The starting design was a nanobody of 123 residues, modelled against a patch of strands and loops on a fimbrial subunit from Enterobacteriaceae.

Target: MNRMMLTISTILCIFFTSITRADNLSFHGTLVTPPSCTISNGTTIEVSFGKINPDKIDGVNYLTDVPWDLTCDSSTSSEPFEFKLTYLGIRSSYSTDTIATNINNLGIKLQQNGQIFRPGTFITITQNALPVLKAVPVKRPGKILTEGSFNAWATLQVDYQ

Starting design: DVQLVESGGGLVQPGGSLRLSCAASGRTSSIKIYGWFRQAPGKEREFIGAIVVSNGITYYALSEYGRFTISRDNSKNTLYLQMNSLRPEDTAVYYCAAGTGYYMGYEEDFDYWGQGTLVTVSS

In silico complex, binder last:
């Protein structure tokens, strides 16, 4: 009984990871687990910095909310859900702290509850204690940015642990 | 314990197309991301793009716009690089790579490497 139940649970944990699809500049993914969670109802989370002055980009100015949310299916478990929130994107050439933009020497730093959230890393979250996410442009120290439109692409992925 | 073997390289005329394959074998269950790199003579190895195993999402170096496409056949554990509108400057040795973490963009982000396949674009 317990051996068969543990085997089934282990297989489900391996094959089913909760995906909450979070669209930030359009990304996609689907994982199915009980419970199943969705980041921001599967829609792209658009983060616009608007028109910003390159000379004012210092990792502090232009800090902008990332309005994300997590919605999960009901569960048969009475235990609170813990999830792994993973942040994915191409990192900057000069820093593991930021994701790259199309403009040389310009990156985007994500923060979770005021602390850096590095691309390629994860944090543990619960549905009733979602971190506040904010993004800020950061330029490479000692470099001058050219004018132009910029964009960056990233994914938030949630998995049930 | 992960082996990556590239194939499909060769000589192609400018404007042509080529599809590279990378067969992955061994203990691939730990792999989170596959990537493609290239190295032109006398230059550093350059990231082309990556695909995340768990969700199939692709990422491309921001300097690459629309000519290359990364895909993966889960059933054959094979990674592909479709290259279109090839130019002489695309001449390079092309490498596939695999990483056990979620960092991407640079050589140090990947743990396993293939031997490379040469692509030559010349008229």
């Amino acid at each position: 009984m317990n051996r068969m139940m543990l085997t089934i649970s282990t297989i489900l944990c391996i094959f089913f990871t909760s995906i909450t699809r979070a669209d930030n500049l359009s990304f996609h993914g689907t994982l199915v687990t009980p419970p199943s969670c969705t980041i921001s109802n599967g829609t792209t989370i658009e983060v616009s910095f608007g028109k910003i002055n390159p000379d004012k980009i210092d990792g502090v100015n232009y800090l902008t909310d990332v309005p994300w949310d997590l919605t999960c299916d009901s569960s048969t478990s009475s235990e609170p859900f813990e999830f792994k929130l993973t942040y994915l994107g191409i990192r900057s050439s000069y820093s593991t702290d930021t994701i790259a933009t199309n403009i040389n020497n310009l990156g985007i730093k994500l923060q979770q509850n005021g602390q850096i959230f590095r691309p390629g890393t994860f944090i543990t979250i619960t549905q009733n204690a979602l971190p506040v996410l904010k993004a800020v442009p950061v330029k490479r120290p000692g470099k001058i940015l050219t004018e132009g439109s910029f964009n960056a692409w990233a994914t938030l992925q949630v998995d049930y642990q | 314990d992960v082996q990556l073997v590239e194939s499909g390289g060769g000589l192609v005329q400018p404007g042509g197309s080529l599809r590279l394959s990378c067969a992955a074998s061994g203990r691939t269950s730990s792999i989170k991301i596959y990537g493609w790199f290239r190295q032109a003579p006398g230059k550093e190895r350059e990231f082309i793009g990556a695909i995340v195993v768990s969700n199939g999402i692709t990422y491309y170096a921001l300097s690459e716009y629309g000519r290359f496409t990364i895909s993966r056949d889960n059933s054959k554990n094979t990674l592909y690089l479709q290259m279109n509108s090839l130019r002489p400057e695309d001449t390079a040795v092309y490498y596939c790579a695999a990483g056990t973490g979620y960092y991407m963009g640079y050589e140090e982000d990947f743990d396993y490497w293939g031997q490379g396949t040469l692509v030559t674009v010349s008229s």

The binder's Y59, Y102 and M104, together with framework residue F47, gathered around the target's L88, G89 and I90. In CDR2, S54 and N55 hydrogen-bonded to target Q157. In CDR3, Y103 rested on target P119 and G120, Y106 lay along target R91 to S93, and E108 and D109 formed salt bridges with R91.

Each round compared a variant with the parent, meaning the best design so far. All structures and outcomes were computed, and none was confirmed by experiment.

## Round 1: S54→T

The variant carrying S54→T matched the parent in predicted binding. Threonine kept serine's hydroxyl and its hydrogen bond to target Q157, and the added methyl group seemed to make little difference. The parent stayed as it was.

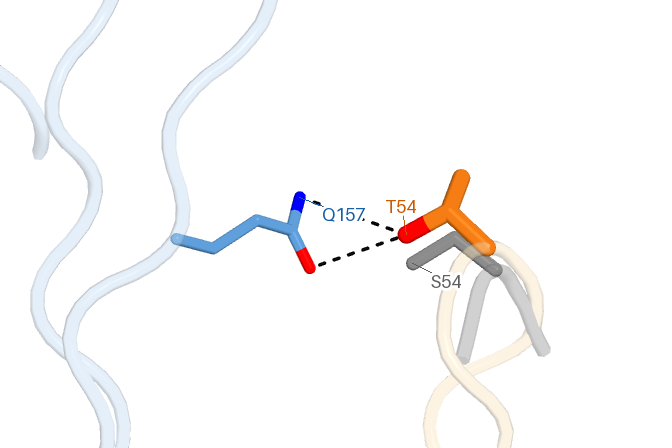
S54→T beside target Q157, with the old side chain in gray, the new one in orange and the target in blue. In every panel, a dashed line is a polar contact in that particular model; some don't hold up in repeat predictions, and the text doesn't count them.

## Round 2: Y106→R

Given Y106→R, predicted binding rose sharply. Tyrosine had lain along target R91, S92 and S93, bonding to the S93 backbone, whereas arginine touched R91 despite their like charges. The binder's E108 lost its salt bridge, and its Y103 traded target P119 for R91. That rearrangement may have outweighed the repulsion, since aromatic rings pack well against arginine. R106 was carried forward.

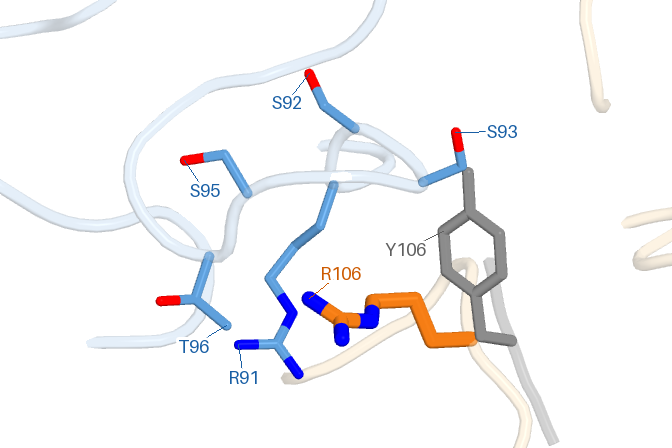
Y106→R with target R91, S92, S93, S95 and T96.

## Round 3: Y103→S/R106→F

With Y103→S/R106→F, affinity was expected to decrease. Y103 had leaned on target R91 and G120, but the small serine only grazed P119 and G120. F106 spread along target R91 to S93, and the binder's E108 regained its salt bridge. Losing the ring at 103 may have mattered, though the two effects could not be separated. Neither replacement was kept.

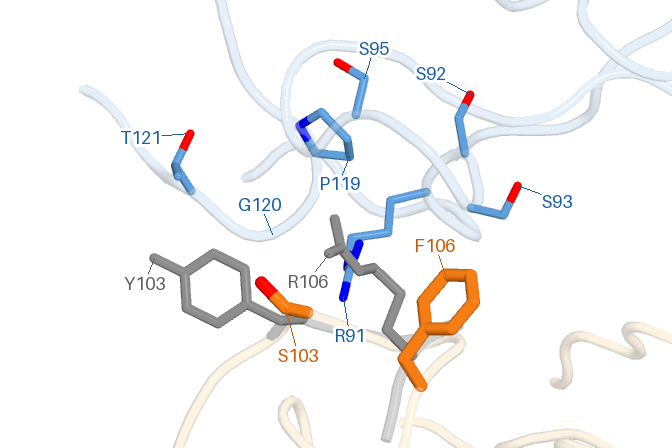
Y103→S/R106→F near target R91 to S93 and P119 to T121.

## Round 4: T58→P/G101→N

The design with T58→P/G101→N outperformed the parent in modelled binding. Neither position, in CDR2 and CDR3 respectively, touched the target consistently before or after, so the contacts did not explain the gain. Adding proline and removing glycine both restrict a backbone, which might have steadied the loops. Both replacements joined the parent.

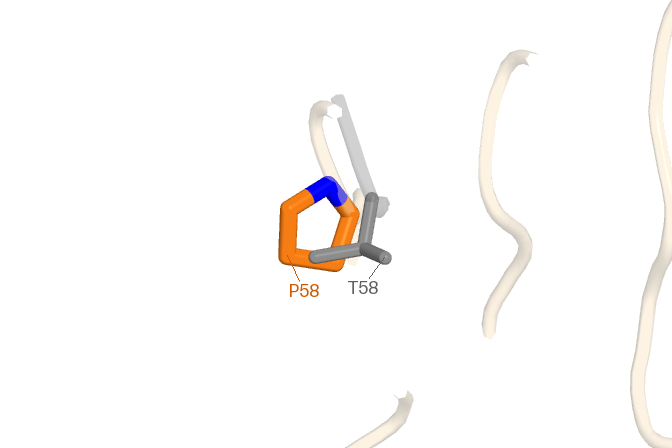
T58→P, with no target residue close enough to be drawn.

## Round 5: M104→D/R106→D

Computed binding dropped steeply with M104→D/R106→D. In the parent, M104 covered target G89 and I90 and shared a backbone hydrogen bond with R91, while R106 touched target S93. The variant could not be placed reliably, so its contacts were unknown. A charge beside nonpolar I90 could have been costly, as could two more acids near the binder's E108 and D109. The pair was set aside.

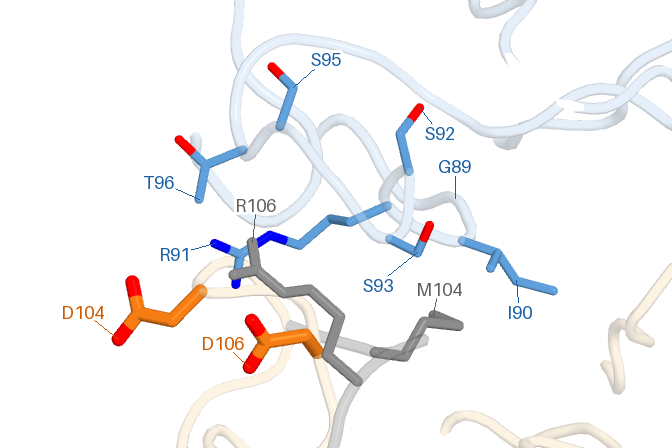
M104→D/R106→D laid onto the parent's pose, near target G89 to S93.

## Round 6: N55→S/R106→Y

After N55→S/R106→Y, a large decrease in affinity was predicted. Serine preserved asparagine's hydrogen bond to target Q157. Tyrosine returned to target R91, S92 and S93, and the binder's E108 again paired with R91 while its Y103 lost contact with that residue. This reversal of round 2 pointed toward position 106, although S55 may have contributed. The parent was retained.

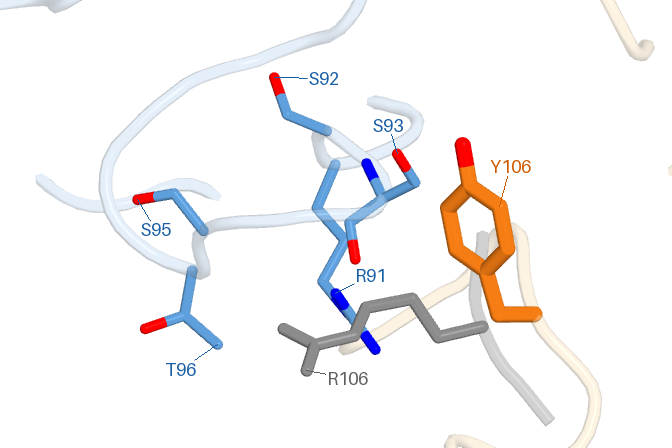
R106→Y with target R91, S92, S93, S95 and T96.

## Round 7: N55→Q

The binder carrying N55→Q underperformed the parent in predicted binding. Glutamine kept the hydrogen bond to target Q157 and even added packing against it, so the contacts offered no clear cause. Its longer, more flexible side chain may have cost more to hold in place. N55 stayed.

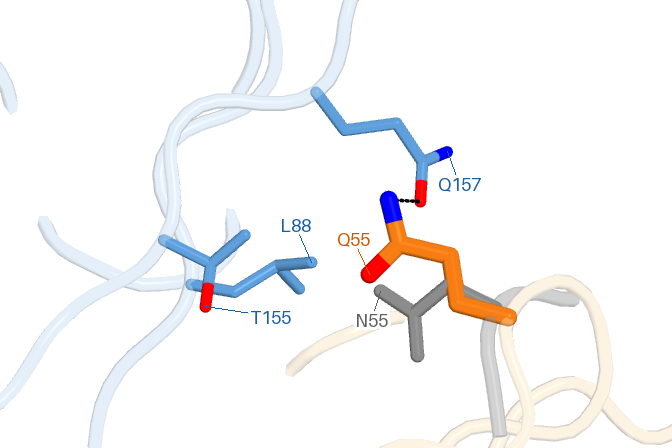
N55→Q with target L88, T155 and Q157.

## Round 8: Y103→W/D109→N

Given Y103→W/D109→N, modelled binding fell a long way. Both original residues had engaged target R91, Y103 through packing and D109 through a salt bridge. No dependable arrangement emerged for the variant. Asparagine lacks the charge for that bridge, and tryptophan may have been too bulky, but neither was tested alone in this round. Both were dropped.

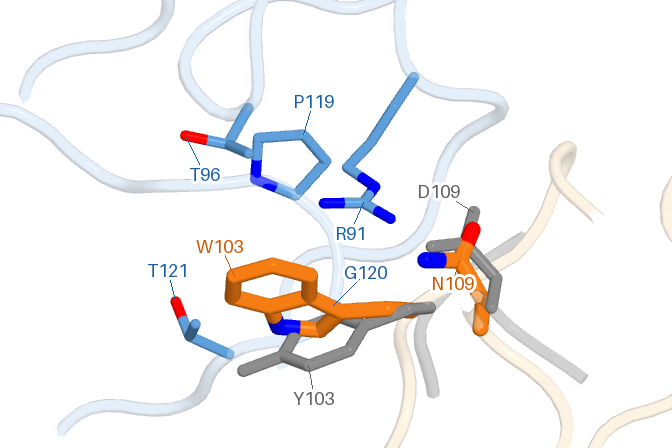
Y103→W/D109→N with target R91, T96 and P119 to T121.

## Round 9: I33→V/Y59→F

With I33→V/Y59→F, affinity was expected to increase. Position 33 in CDR1 made no lasting contact in either form. At 59, the ring stayed on target L88, G89 and I90, giving up its packing and hydrogen bond with T155 and touching A154 instead. This largely nonpolar patch may have suited a ring without a hydroxyl, though an indirect effect of V33 remained possible. The variant became the parent.

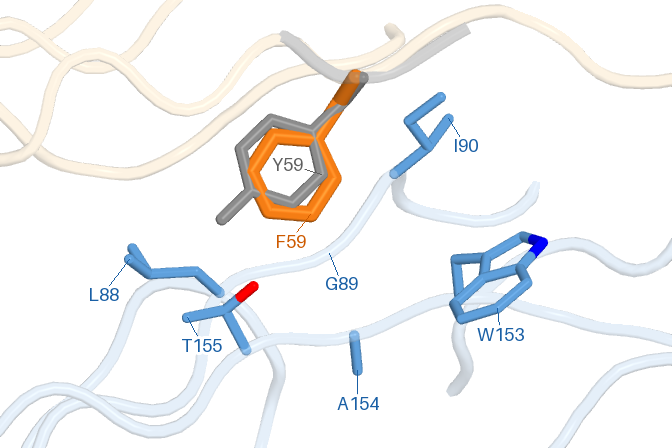
Y59→F among target L88 to I90 and W153 to T155.

## Round 10: R106→Y

The variant with R106→Y fell short of the parent in computed binding. By now arginine only brushed the target loop around R91 to T96, while tyrosine packed against it and bonded to the backbone of R91 and S93. Once more, the binder's E108 gained a salt bridge to R91 and its Y103 lost contact there. The value of R106, which was kept, may therefore have lain in how it let its neighbors sit.

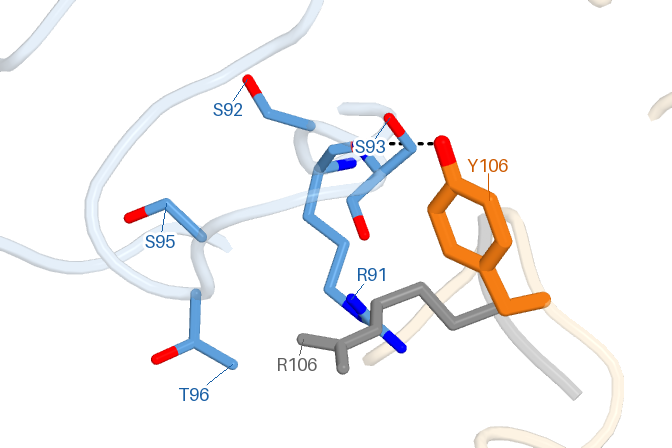
R106→Y beside target R91 to S93, S95 and T96.

## Round 11: Y102→F

Predicted binding dropped sharply with Y102→F. The parent's tyrosine lay against target T86, L88 and G120 and hydrogen-bonded to Q157. Phenylalanine held on to L88 and G120 alone, and new contacts from the binder's Y103 to target P119 and T121 did not compensate. Since only a hydroxyl had been removed, its bond to Q157 was probably important. Y102 remained.

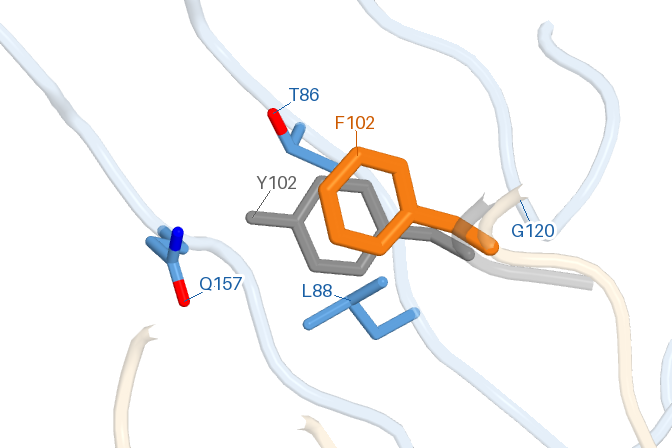
Y102→F with target T86, L88, G120 and Q157.

## Round 12: F59→Y/R106→Y

For F59→Y/R106→Y, the prediction was a decrease in affinity. Y59 recovered its hydrogen bond to target T155 but left A154. Y106 bonded to the backbone of target S93, with the familiar exchange of the binder's Y103 for E108 at target R91. R106→Y had already lost on its own, so the role of Y59 stayed uncertain. The parent was unchanged.

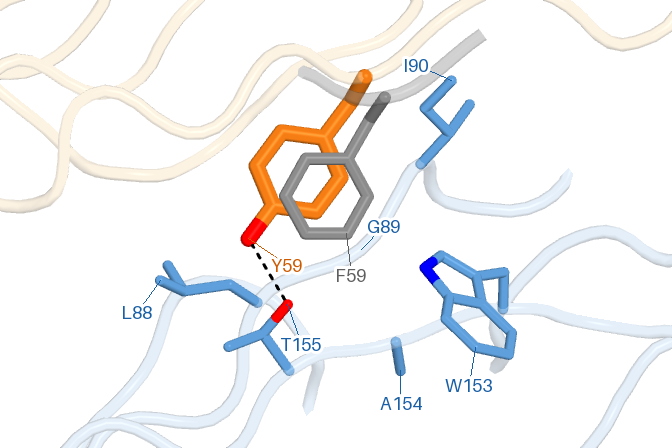
F59→Y among target L88 to I90 and W153 to T155.

## Round 13: N55→V/R106→D

The design carrying N55→V/R106→D trailed far behind the parent in modelled binding. Valine touched target Q157 but could not supply asparagine's hydrogen bond. Aspartate turned a glancing contact into a salt bridge with target R91, while the binder's Y103 lost its packing there. Either loss could have outweighed the new charge pair, and neither replacement was adopted.

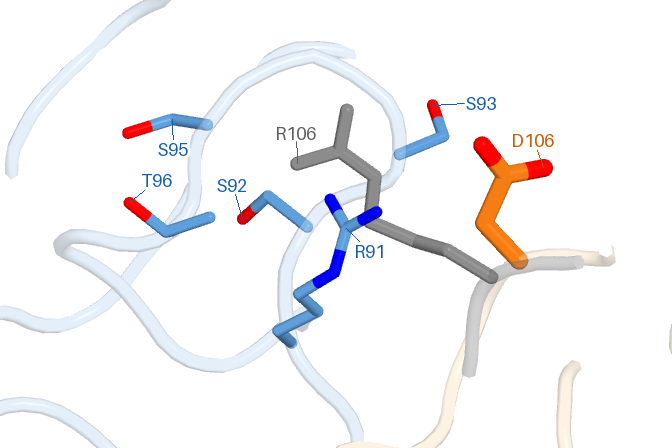
R106→D with target R91, S92, S93, S95 and T96.

## Round 14: D109→Q

Given D109→Q, computed binding fell steeply. Aspartate had both rested against target R91 and formed a salt bridge with it, and the variant with neutral glutamine had no reliable placement. In line with round 8, this suggested that the negative charge helped anchor CDR3. D109 was kept.

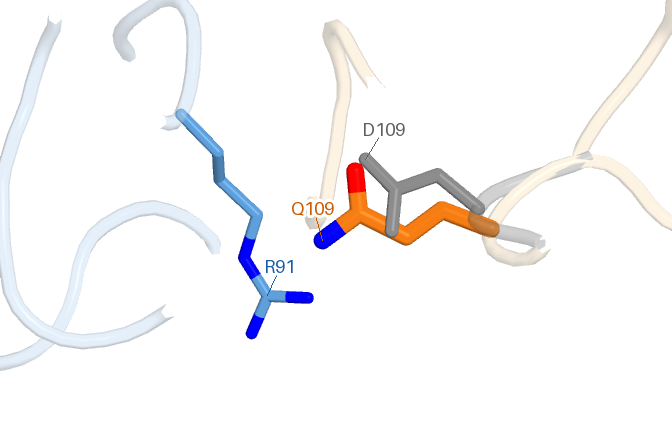
D109→Q laid onto the parent's pose, beside target R91.

## Round 15: S54→Y/R106→L

With S54→Y/R106→L, affinity was predicted to decrease. Y54 exchanged serine's hydrogen bond to target Q157 for packing against Q157 and D159. Leucine settled on target S93, which arginine had only skimmed, and the binder's Y102 lost touch with target T86. Disturbance around Q157 was a plausible cause, but so was the removal of arginine. The parent stood.

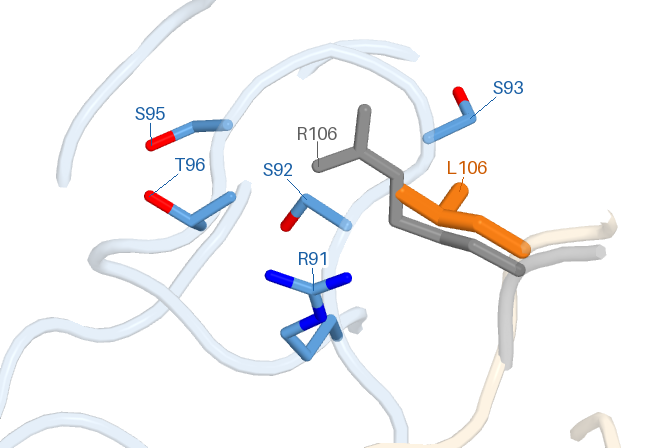
R106→L with target R91, S92, S93, S95 and T96.

## The final design

The best of the series came from round 9. It carried I33→V/T58→P/Y59→F/G101→N/Y106→R and was predicted to bind far better than the start, with a confidently modelled interface.

Final design: DVQLVESGGGLVQPGGSLRLSCAASGRTSSIKVYGWFRQAPGKEREFIGAIVVSNGIPFYALSEYGRFTISRDNSKNTLYLQMNSLRPEDTAVYYCAAGTNYYMGREEDFDYWGQGTLVTVSS

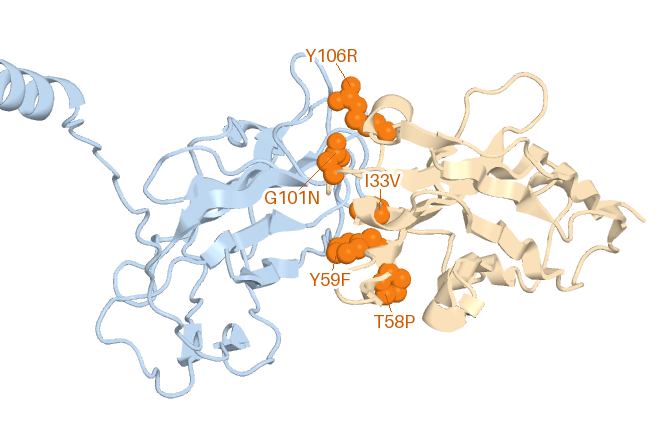
The final complex, with the target in pale blue, the binder in pale orange and side chains that differ from the start as orange spheres.

On this target, the predictions favored nonpolar cover over L88, G89 and I90, supplied by the binder's F59 and M104 with F47, V52 and the ring of Y102. Around target Q157, they favored hydrogen-bonding partners: serine or threonine at binder position 54, asparagine at 55 and, most clearly, tyrosine with its hydroxyl at 102. Target R91 was best served by the binder's acidic D109 and aromatic Y103, with arginine at 106 despite its faint direct contact.

The predictions argued against neutralizing binder position 109, removing the hydroxyl at 102, lengthening 55 or placing tyrosine at 106. Acids at 104 and 106 also fared badly, though only in paired replacements. Extra contacts were a poor guide at 106, where every variant that broke the packing between binder Y103 and target R91 was predicted to bind less well.